Substitutions in a nanobody designed against an archaeal KEOPS complex subunit

The target, a KEOPS complex subunit from Archaea or one domain of it: MKVRCKIWIDCSTPEHAAIINRAVSIDNERYITSKPNGTFIEAEAEAESILSLLHTIDDFLSCVSLAKKSIEAAEK

The starting nanobody, numbered sequentially rather than by an antibody scheme: DVQLQASGGGSVQAGGSLRLSCVASQNIYSFNFLGWYRQVPGSQRERVALIHKDDTDYAGSVEGRFTISRDNAKNSIYLQMNNLKPEDSAVYYCRATGSGSYWGQGTQVTVSS

All structures and binding outcomes here were computed by a predictive model, and none was measured.

Round 1. N32G/F33W ranked lower than the starting design, the initial baseline. In CDR1, Asn32 had hydrogen-bonded to the backbone of target Ala23, while Phe33 lay against target Ala23, Val24, Cys63 and Leu66. The variant could not be placed reliably, so either the missing amide or the bulkier ring may have been responsible.

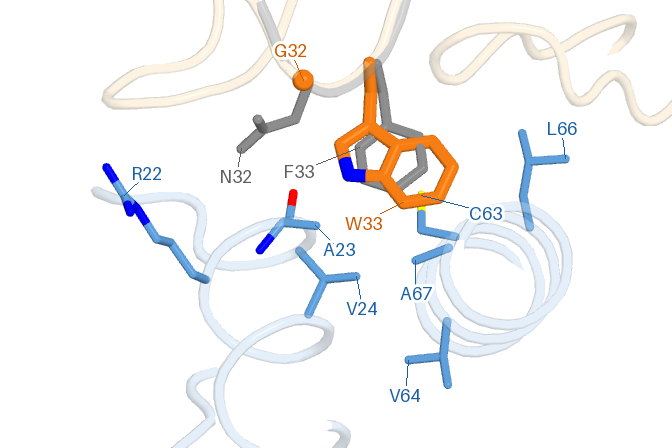
N32G/F33W overlaid on the earlier pose near target Ala23, Val24, Cys63 and Leu66, with old side chains gray, new ones orange and target residues blue. Throughout, dashed lines are the polar contacts of just the one model drawn; the text goes by what most predictions agree on, which may be fewer bonds.

Round 2. D55G/R95Y also underperformed in silico. Asp55 in CDR2 had touched target Lys69 and hydrogen-bonded to Ser70, and Arg95 in CDR3 had formed a salt bridge with target Asp59. Glycine has no side chain and tyrosine no positive charge, but the new pose was too uncertain to show which loss mattered.

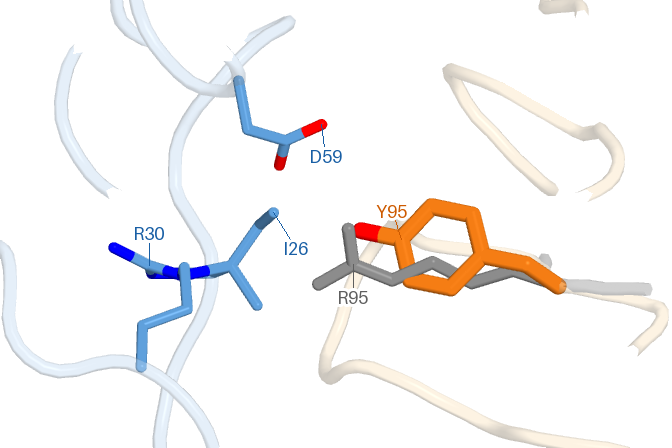
R95Y overlaid on the earlier pose, near target Ile26, Arg30 and Asp59.

Round 3. D55F was predicted to bind better and became the baseline. Phenylalanine gave up the aspartate's hydrogen bonds to target Ser70 and lay across Lys69, Ser70 and Ala73, while binder Lys53 picked up a bond to Ser70. Covering this stretch of helix with a nonpolar ring apparently outweighed the losses, which included the contacts of binder His52 with target Ala67 and binder Thr97 with target Ile26.

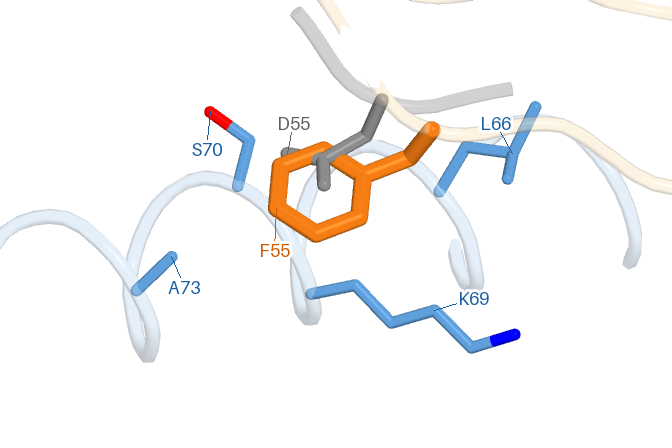
D55F beside target Leu66, Lys69, Ser70 and Ala73.

Round 4. H52V ranked far lower. His52 in CDR2 had rested against target Leu66, and with valine the model found no dependable arrangement. A nonpolar residue might seem a natural partner for leucine, but short, branched valine may lack the ring's reach or alter the shape of the loop.

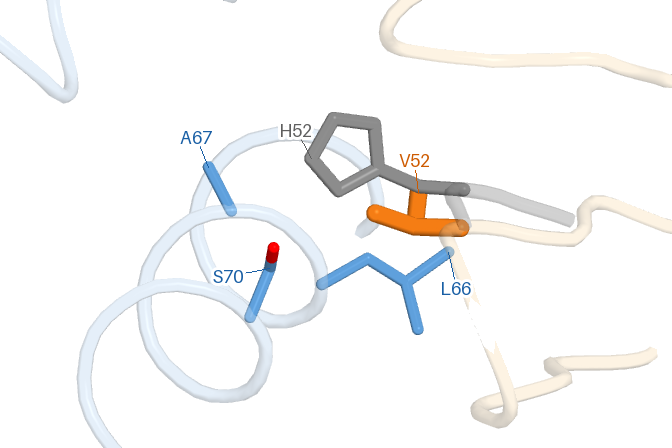
H52V near target Leu66, Ala67 and Ser70.

Round 5. F55Y/R95N was predicted to bind much worse, and its pose was uncertain. It added a hydroxyl to the ring covering target Lys69, Ser70 and Ala73. It also removed Arg95, which in this baseline formed salt bridges with target Glu29 and Asp59 and bonded to the Asp27 backbone. Short, neutral asparagine is a poor stand-in among those acids, though the tyrosine could have contributed too.

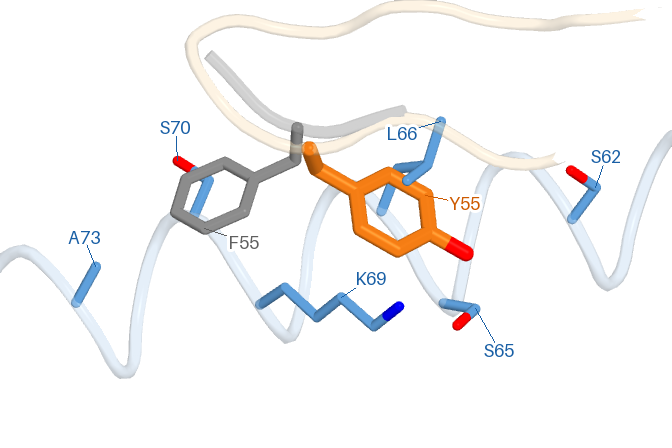
F55Y overlaid on the earlier pose, near target Leu66, Lys69, Ser70 and Ala73.

Round 6. F55M underperformed the baseline in silico. Methionine still reached target Lys69 and Ala73 but no longer lay against Ser70, and binder Lys53 lost its hydrogen bond to that serine. This suggested that a broad, rigid ring covers the patch better than a flexible nonpolar chain.

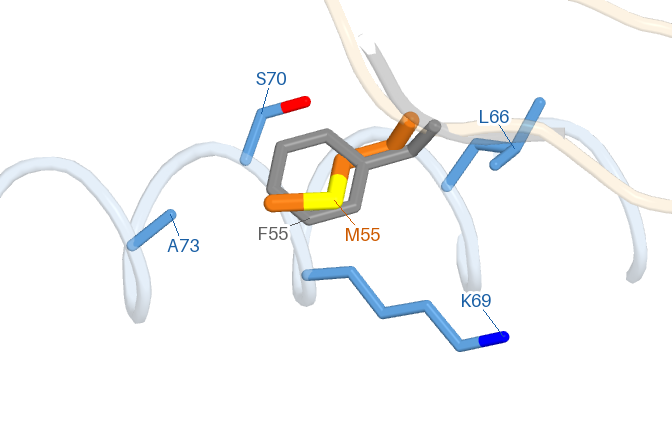
F55M beside target Leu66, Lys69, Ser70 and Ala73.

Round 7. F33Y/F55A ranked far lower and gave no trustworthy pose. Binder Phe33 had been sitting among target Val24, Asp27, Cys63 and Leu66, a mostly nonpolar site where a hydroxyl may be costly to bury. Alanine at binder position 55 would also leave much of target Lys69, Ser70 and Ala73 uncovered, and the two effects could not be separated.

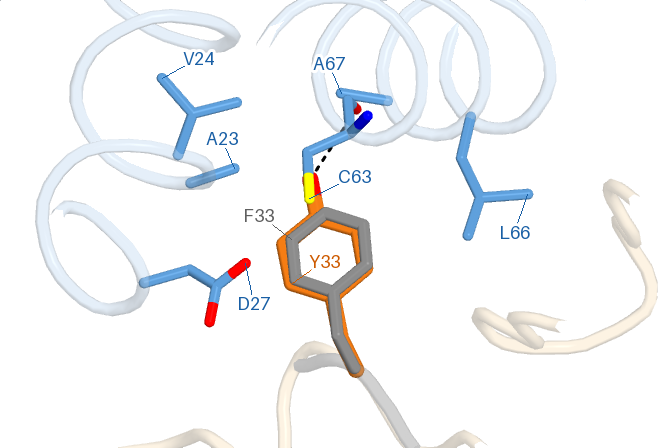
F33Y among target Ala23, Val24, Asp27, Cys63 and Leu66.

Round 8. T97M/S99E outperformed the baseline in silico and replaced it. In CDR3, Thr97 had hydrogen-bonded to target Asp27, whereas methionine only grazed Asp27 and Cys63. Glu99, like the serine before it, just brushed target Ile26. Framework Gln44 gained a contact with target His55, but these changes did little to explain the improvement.

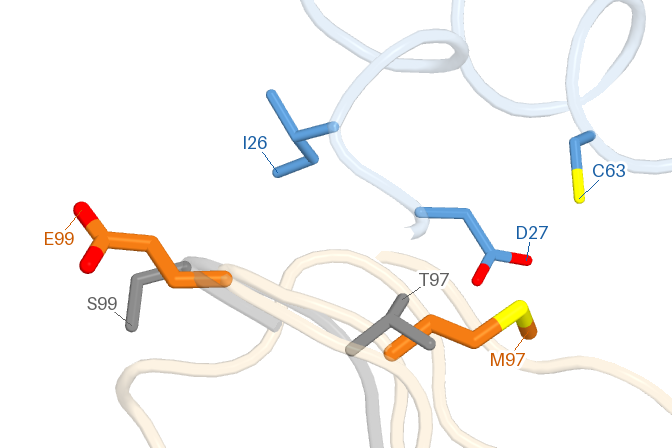
T97M/S99E near target Ile26, Asp27 and Cys63.

Round 9. S101K was predicted to bind worse. Ser101 in CDR3 had sat against target Glu29, while lysine instead hydrogen-bonded to the backbone of target Ile26, Asp27 and Asn28. Meanwhile, framework Trp103 lost its bond to target Glu29, and framework Gln44 its contact with target His55. The longer side chain seemed to make its new bonds at its neighbours' expense.

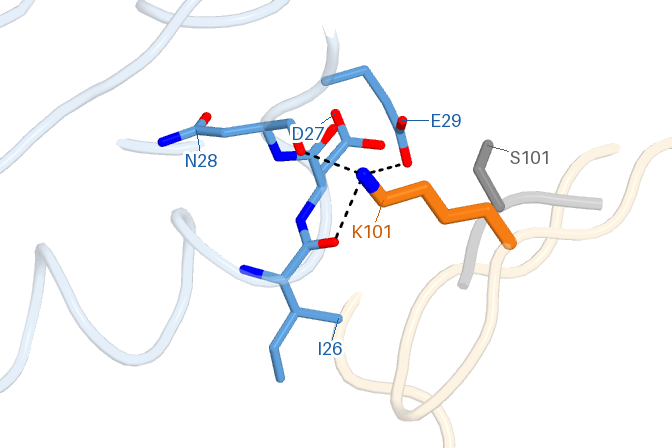
S101K beside target Ile26, Asp27, Asn28 and Glu29.

Round 10. K53N ranked about level with the baseline and was not kept. Asparagine preserved the hydrogen bond from this CDR2 position to target Ser70, although the lysine's packing there was lost, as was the bond from binder Asn32 to target Ala23. A neutral polar group therefore appeared to serve about as well as a charged one.

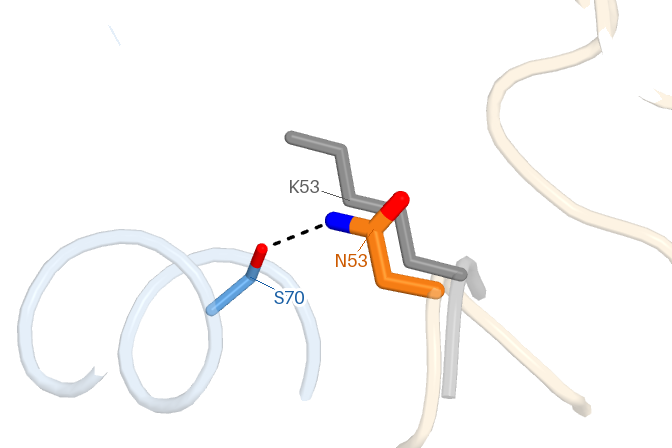
K53N beside target Ser70.

Round 11. I28L/G100N ranked higher, and both substitutions entered the baseline. Neither isoleucine nor leucine at CDR1 position 28 made a persistent contact with the target. In CDR3, Gly100 had only skimmed target Ile26 and Asp27, whereas asparagine settled against target Asn28, and binder Arg95 lost a salt bridge with target Asp27. The added loop contact was a plausible source of the gain, but an indirect effect of binder Leu28 remained possible.

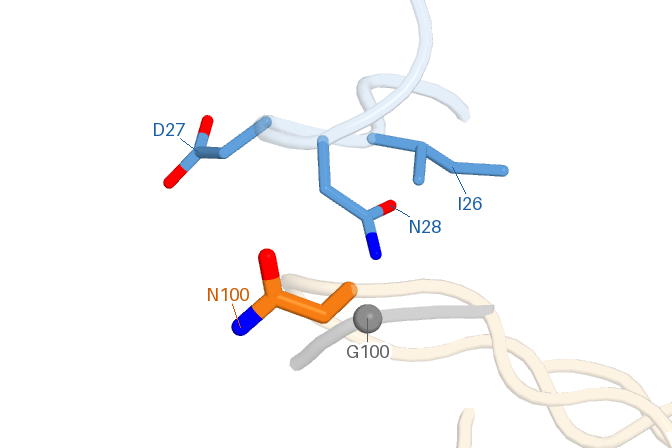
G100N near target Ile26, Asp27 and Asn28.

Round 12. L50E/F55L underperformed by a wide margin in silico, with no reliable placement on the target. Leu50 in CDR2 had lain against target Ser62 and Leu66, and glutamate there would probably bury a charge near the target's acidic Asp59. Leucine at binder position 55 also removed the ring over target Lys69, Ser70 and Ala73, so either substitution could have hurt.

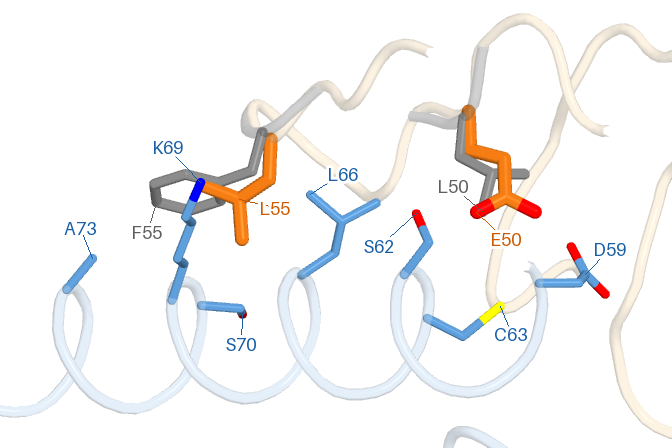
L50E/F55L overlaid on the earlier pose, near target Asp59, Ser62, Leu66, Lys69, Ser70 and Ala73.

Round 13. N32F/L50M was predicted to bind far worse. Phenylalanine could not supply the side-chain hydrogen bond from binder Asn32 to the backbone of target Ala23, and methionine changed the shape presented to target Ser62 and Leu66. That Ala23 bond had vanished at little cost in round 10, so bulk or fit may have mattered more, but the uncertain pose left this open.

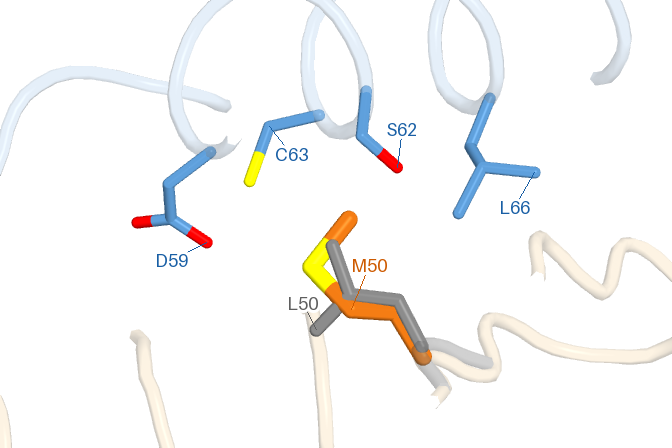
L50M overlaid on the earlier pose, near target Asp59, Ser62, Cys63 and Leu66.

Round 14. R95W/S101T ranked far below the baseline and could not be positioned with confidence. Tryptophan removed the charge that paired binder Arg95 with target Glu29 and Asp59. Threonine added a methyl group where binder Ser101 now nestled against target Ile26 and Glu29, hydrogen-bonding to Glu29 and, through its backbone, to Asn28. Losing the salt bridges looked the harsher change, though neither substitution was tried alone.

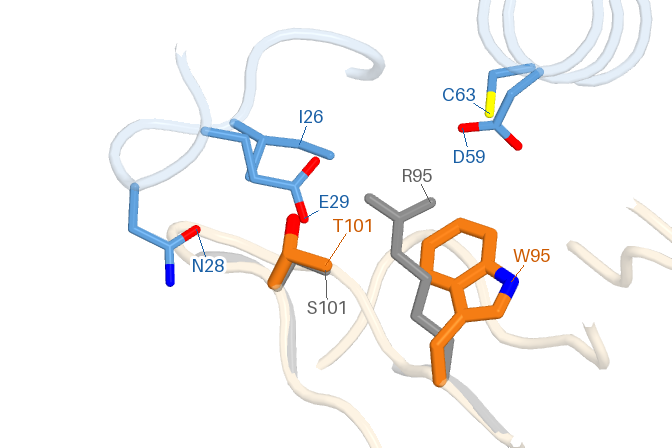
R95W/S101T overlaid on the earlier pose, near target Ile26, Asn28, Glu29 and Asp59.

Round 15. D57G ranked lower. Asp57 in CDR2 had hydrogen-bonded to target Ser62 and leaned on Leu66, which glycine hardly reached. Framework Arg47 gained a bond to target Ser62, but binder Phe33 and Leu50 both lost contact with target Leu66. The aspartate thus seemed to help hold the surrounding nonpolar contacts in place.

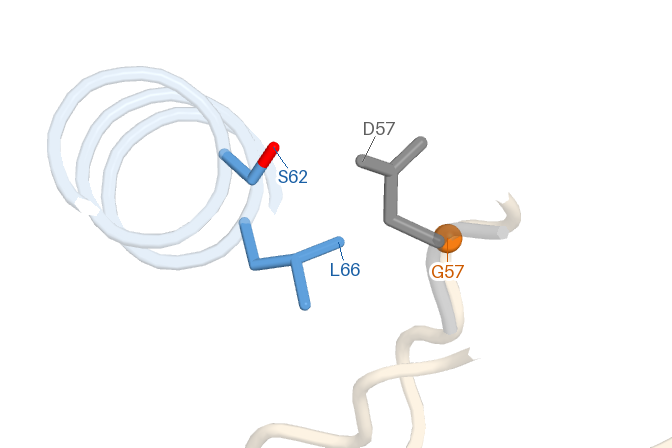
D57G beside target Ser62 and Leu66.

Round 16. K53N/G98S was predicted to bind better and was carried forward as the baseline. Binder Asn53 kept the hydrogen bond to target Ser70, and Ser98 in CDR3 touched target Ser25 and Ile26 as faintly as glycine had, so the contacts did not explain the gain. The neutral result for K53N in round 10 hinted at a role for the serine, perhaps in stiffening the loop, but that comparison used a different baseline.

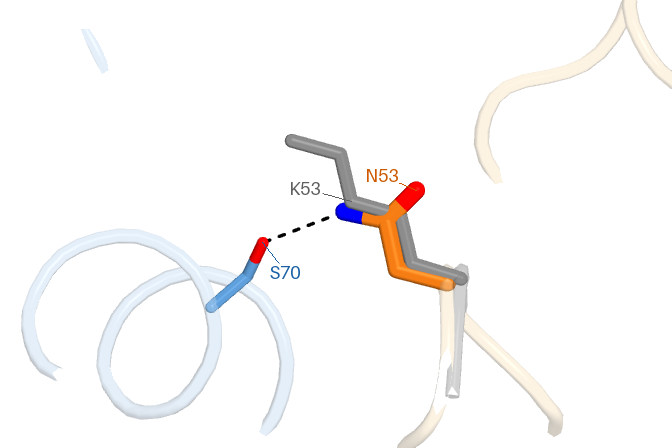
K53N next to target Ser70.

Round 17. S101R strongly underperformed in silico. Arginine formed a salt bridge with target Glu29 but gave up the serine's contacts with target Ile26 and Asn28. Binder Glu99 also lost its backbone hydrogen bond with target Asp27, and binder Phe33 came away from target Ala23 and Val24. As with lysine, a long basic side chain appeared to disturb more than its new bonding repaid.

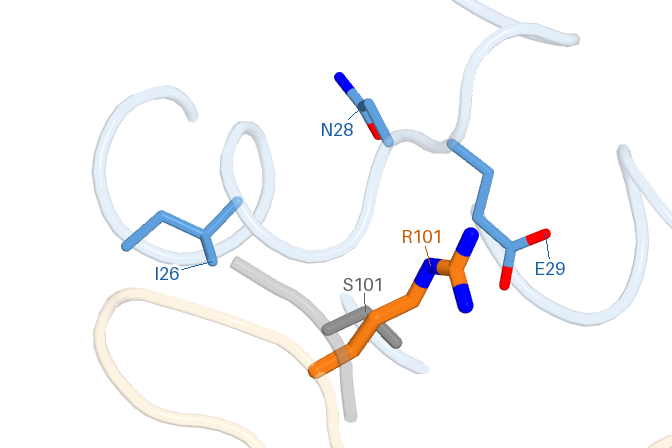
S101R beside target Ile26, Asn28 and Glu29.

Round 18. L50I/F55G ranked lower than the baseline. Binder Ile50 kept the contacts with target Ser62 and Leu66 and added Cys63, but Gly55 left target Lys69, Ser70 and Ala73 uncovered and only grazed Leu66. Framework Arg47 gained a bond to target Ser62, while binder Phe33 lost contact with target Leu66. Given round 6, the missing ring was the likelier cause, although the isoleucine's own effect was unknown.

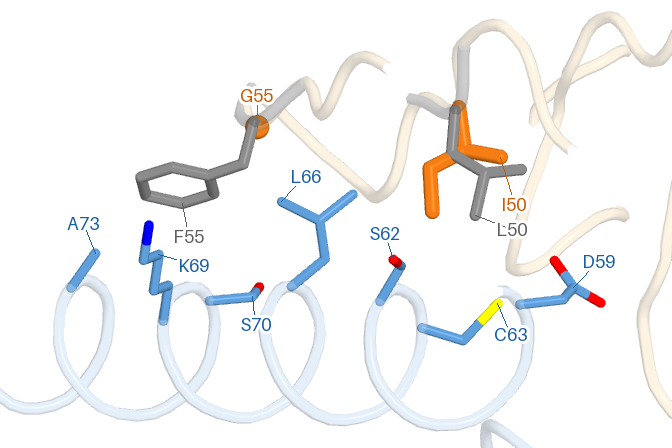
L50I/F55G near target Ser62, Cys63, Leu66, Lys69, Ser70 and Ala73.

The best design overall came from round 16 and carried I28L/K53N/D55F/T97M/G98S/S99E/G100N. It ranked far higher than the starting nanobody, and its interface was modelled with confidence.

Its sequence: DVQLQASGGGSVQAGGSLRLSCVASQNLYSFNFLGWYRQVPGSQRERVALIHNDFTDYAGSVEGRFTISRDNAKNSIYLQMNNLKPEDSAVYYCRAMSENSYWGQGTQVTVSS

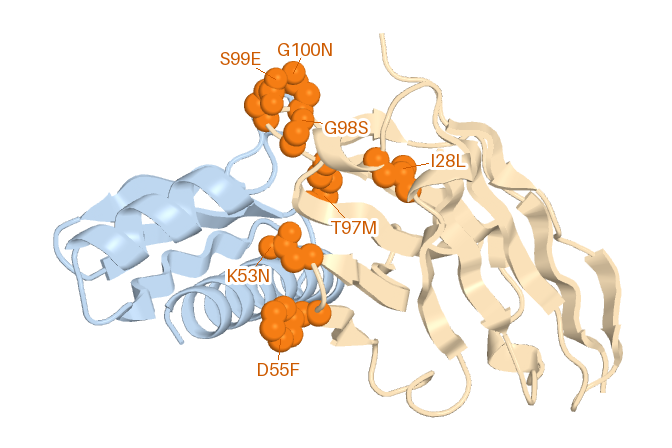
The final complex, with the target pale blue, the binder pale orange and the side chains that differ from the start as orange spheres.

Taken together, the predictions favored nonpolar cover for the target's helices. Binder Phe33 lay on target Ala23, Val24, Cys63 and Leu66, with binder Leu50, His52 and Asp57 also gathered around that leucine. Binder Phe55 covered target Lys69, Ser70 and Ala73, where it ranked above both aspartate and methionine. Alongside it, either lysine or asparagine at binder position 53 could hydrogen-bond to target Ser70.

The target's acidic residues were best met with positive charge and hydrogen-bond donors. Binder Arg95 bridged target Glu29 and Asp59, while framework Arg47, Tyr37 and Trp103, which were never varied, engaged target Asp58, Asp59 and Glu29 respectively. Along the target loop from Ile26 to Glu29, the predictions favored a close-fitting CDR3, with Met97 and Asn100 making side-chain contacts, Glu99 bonding through its backbone, and a small polar serine at position 101.

The clearest things to avoid, by these predictions, were long basic side chains at binder position 101, valine at 52, glycine at 57 and loss of the ring at 55. Every variant that replaced binder Asn32, Phe33, Leu50 or Arg95 also ranked lower, but each carried a second substitution, so the case for keeping those residues was less direct.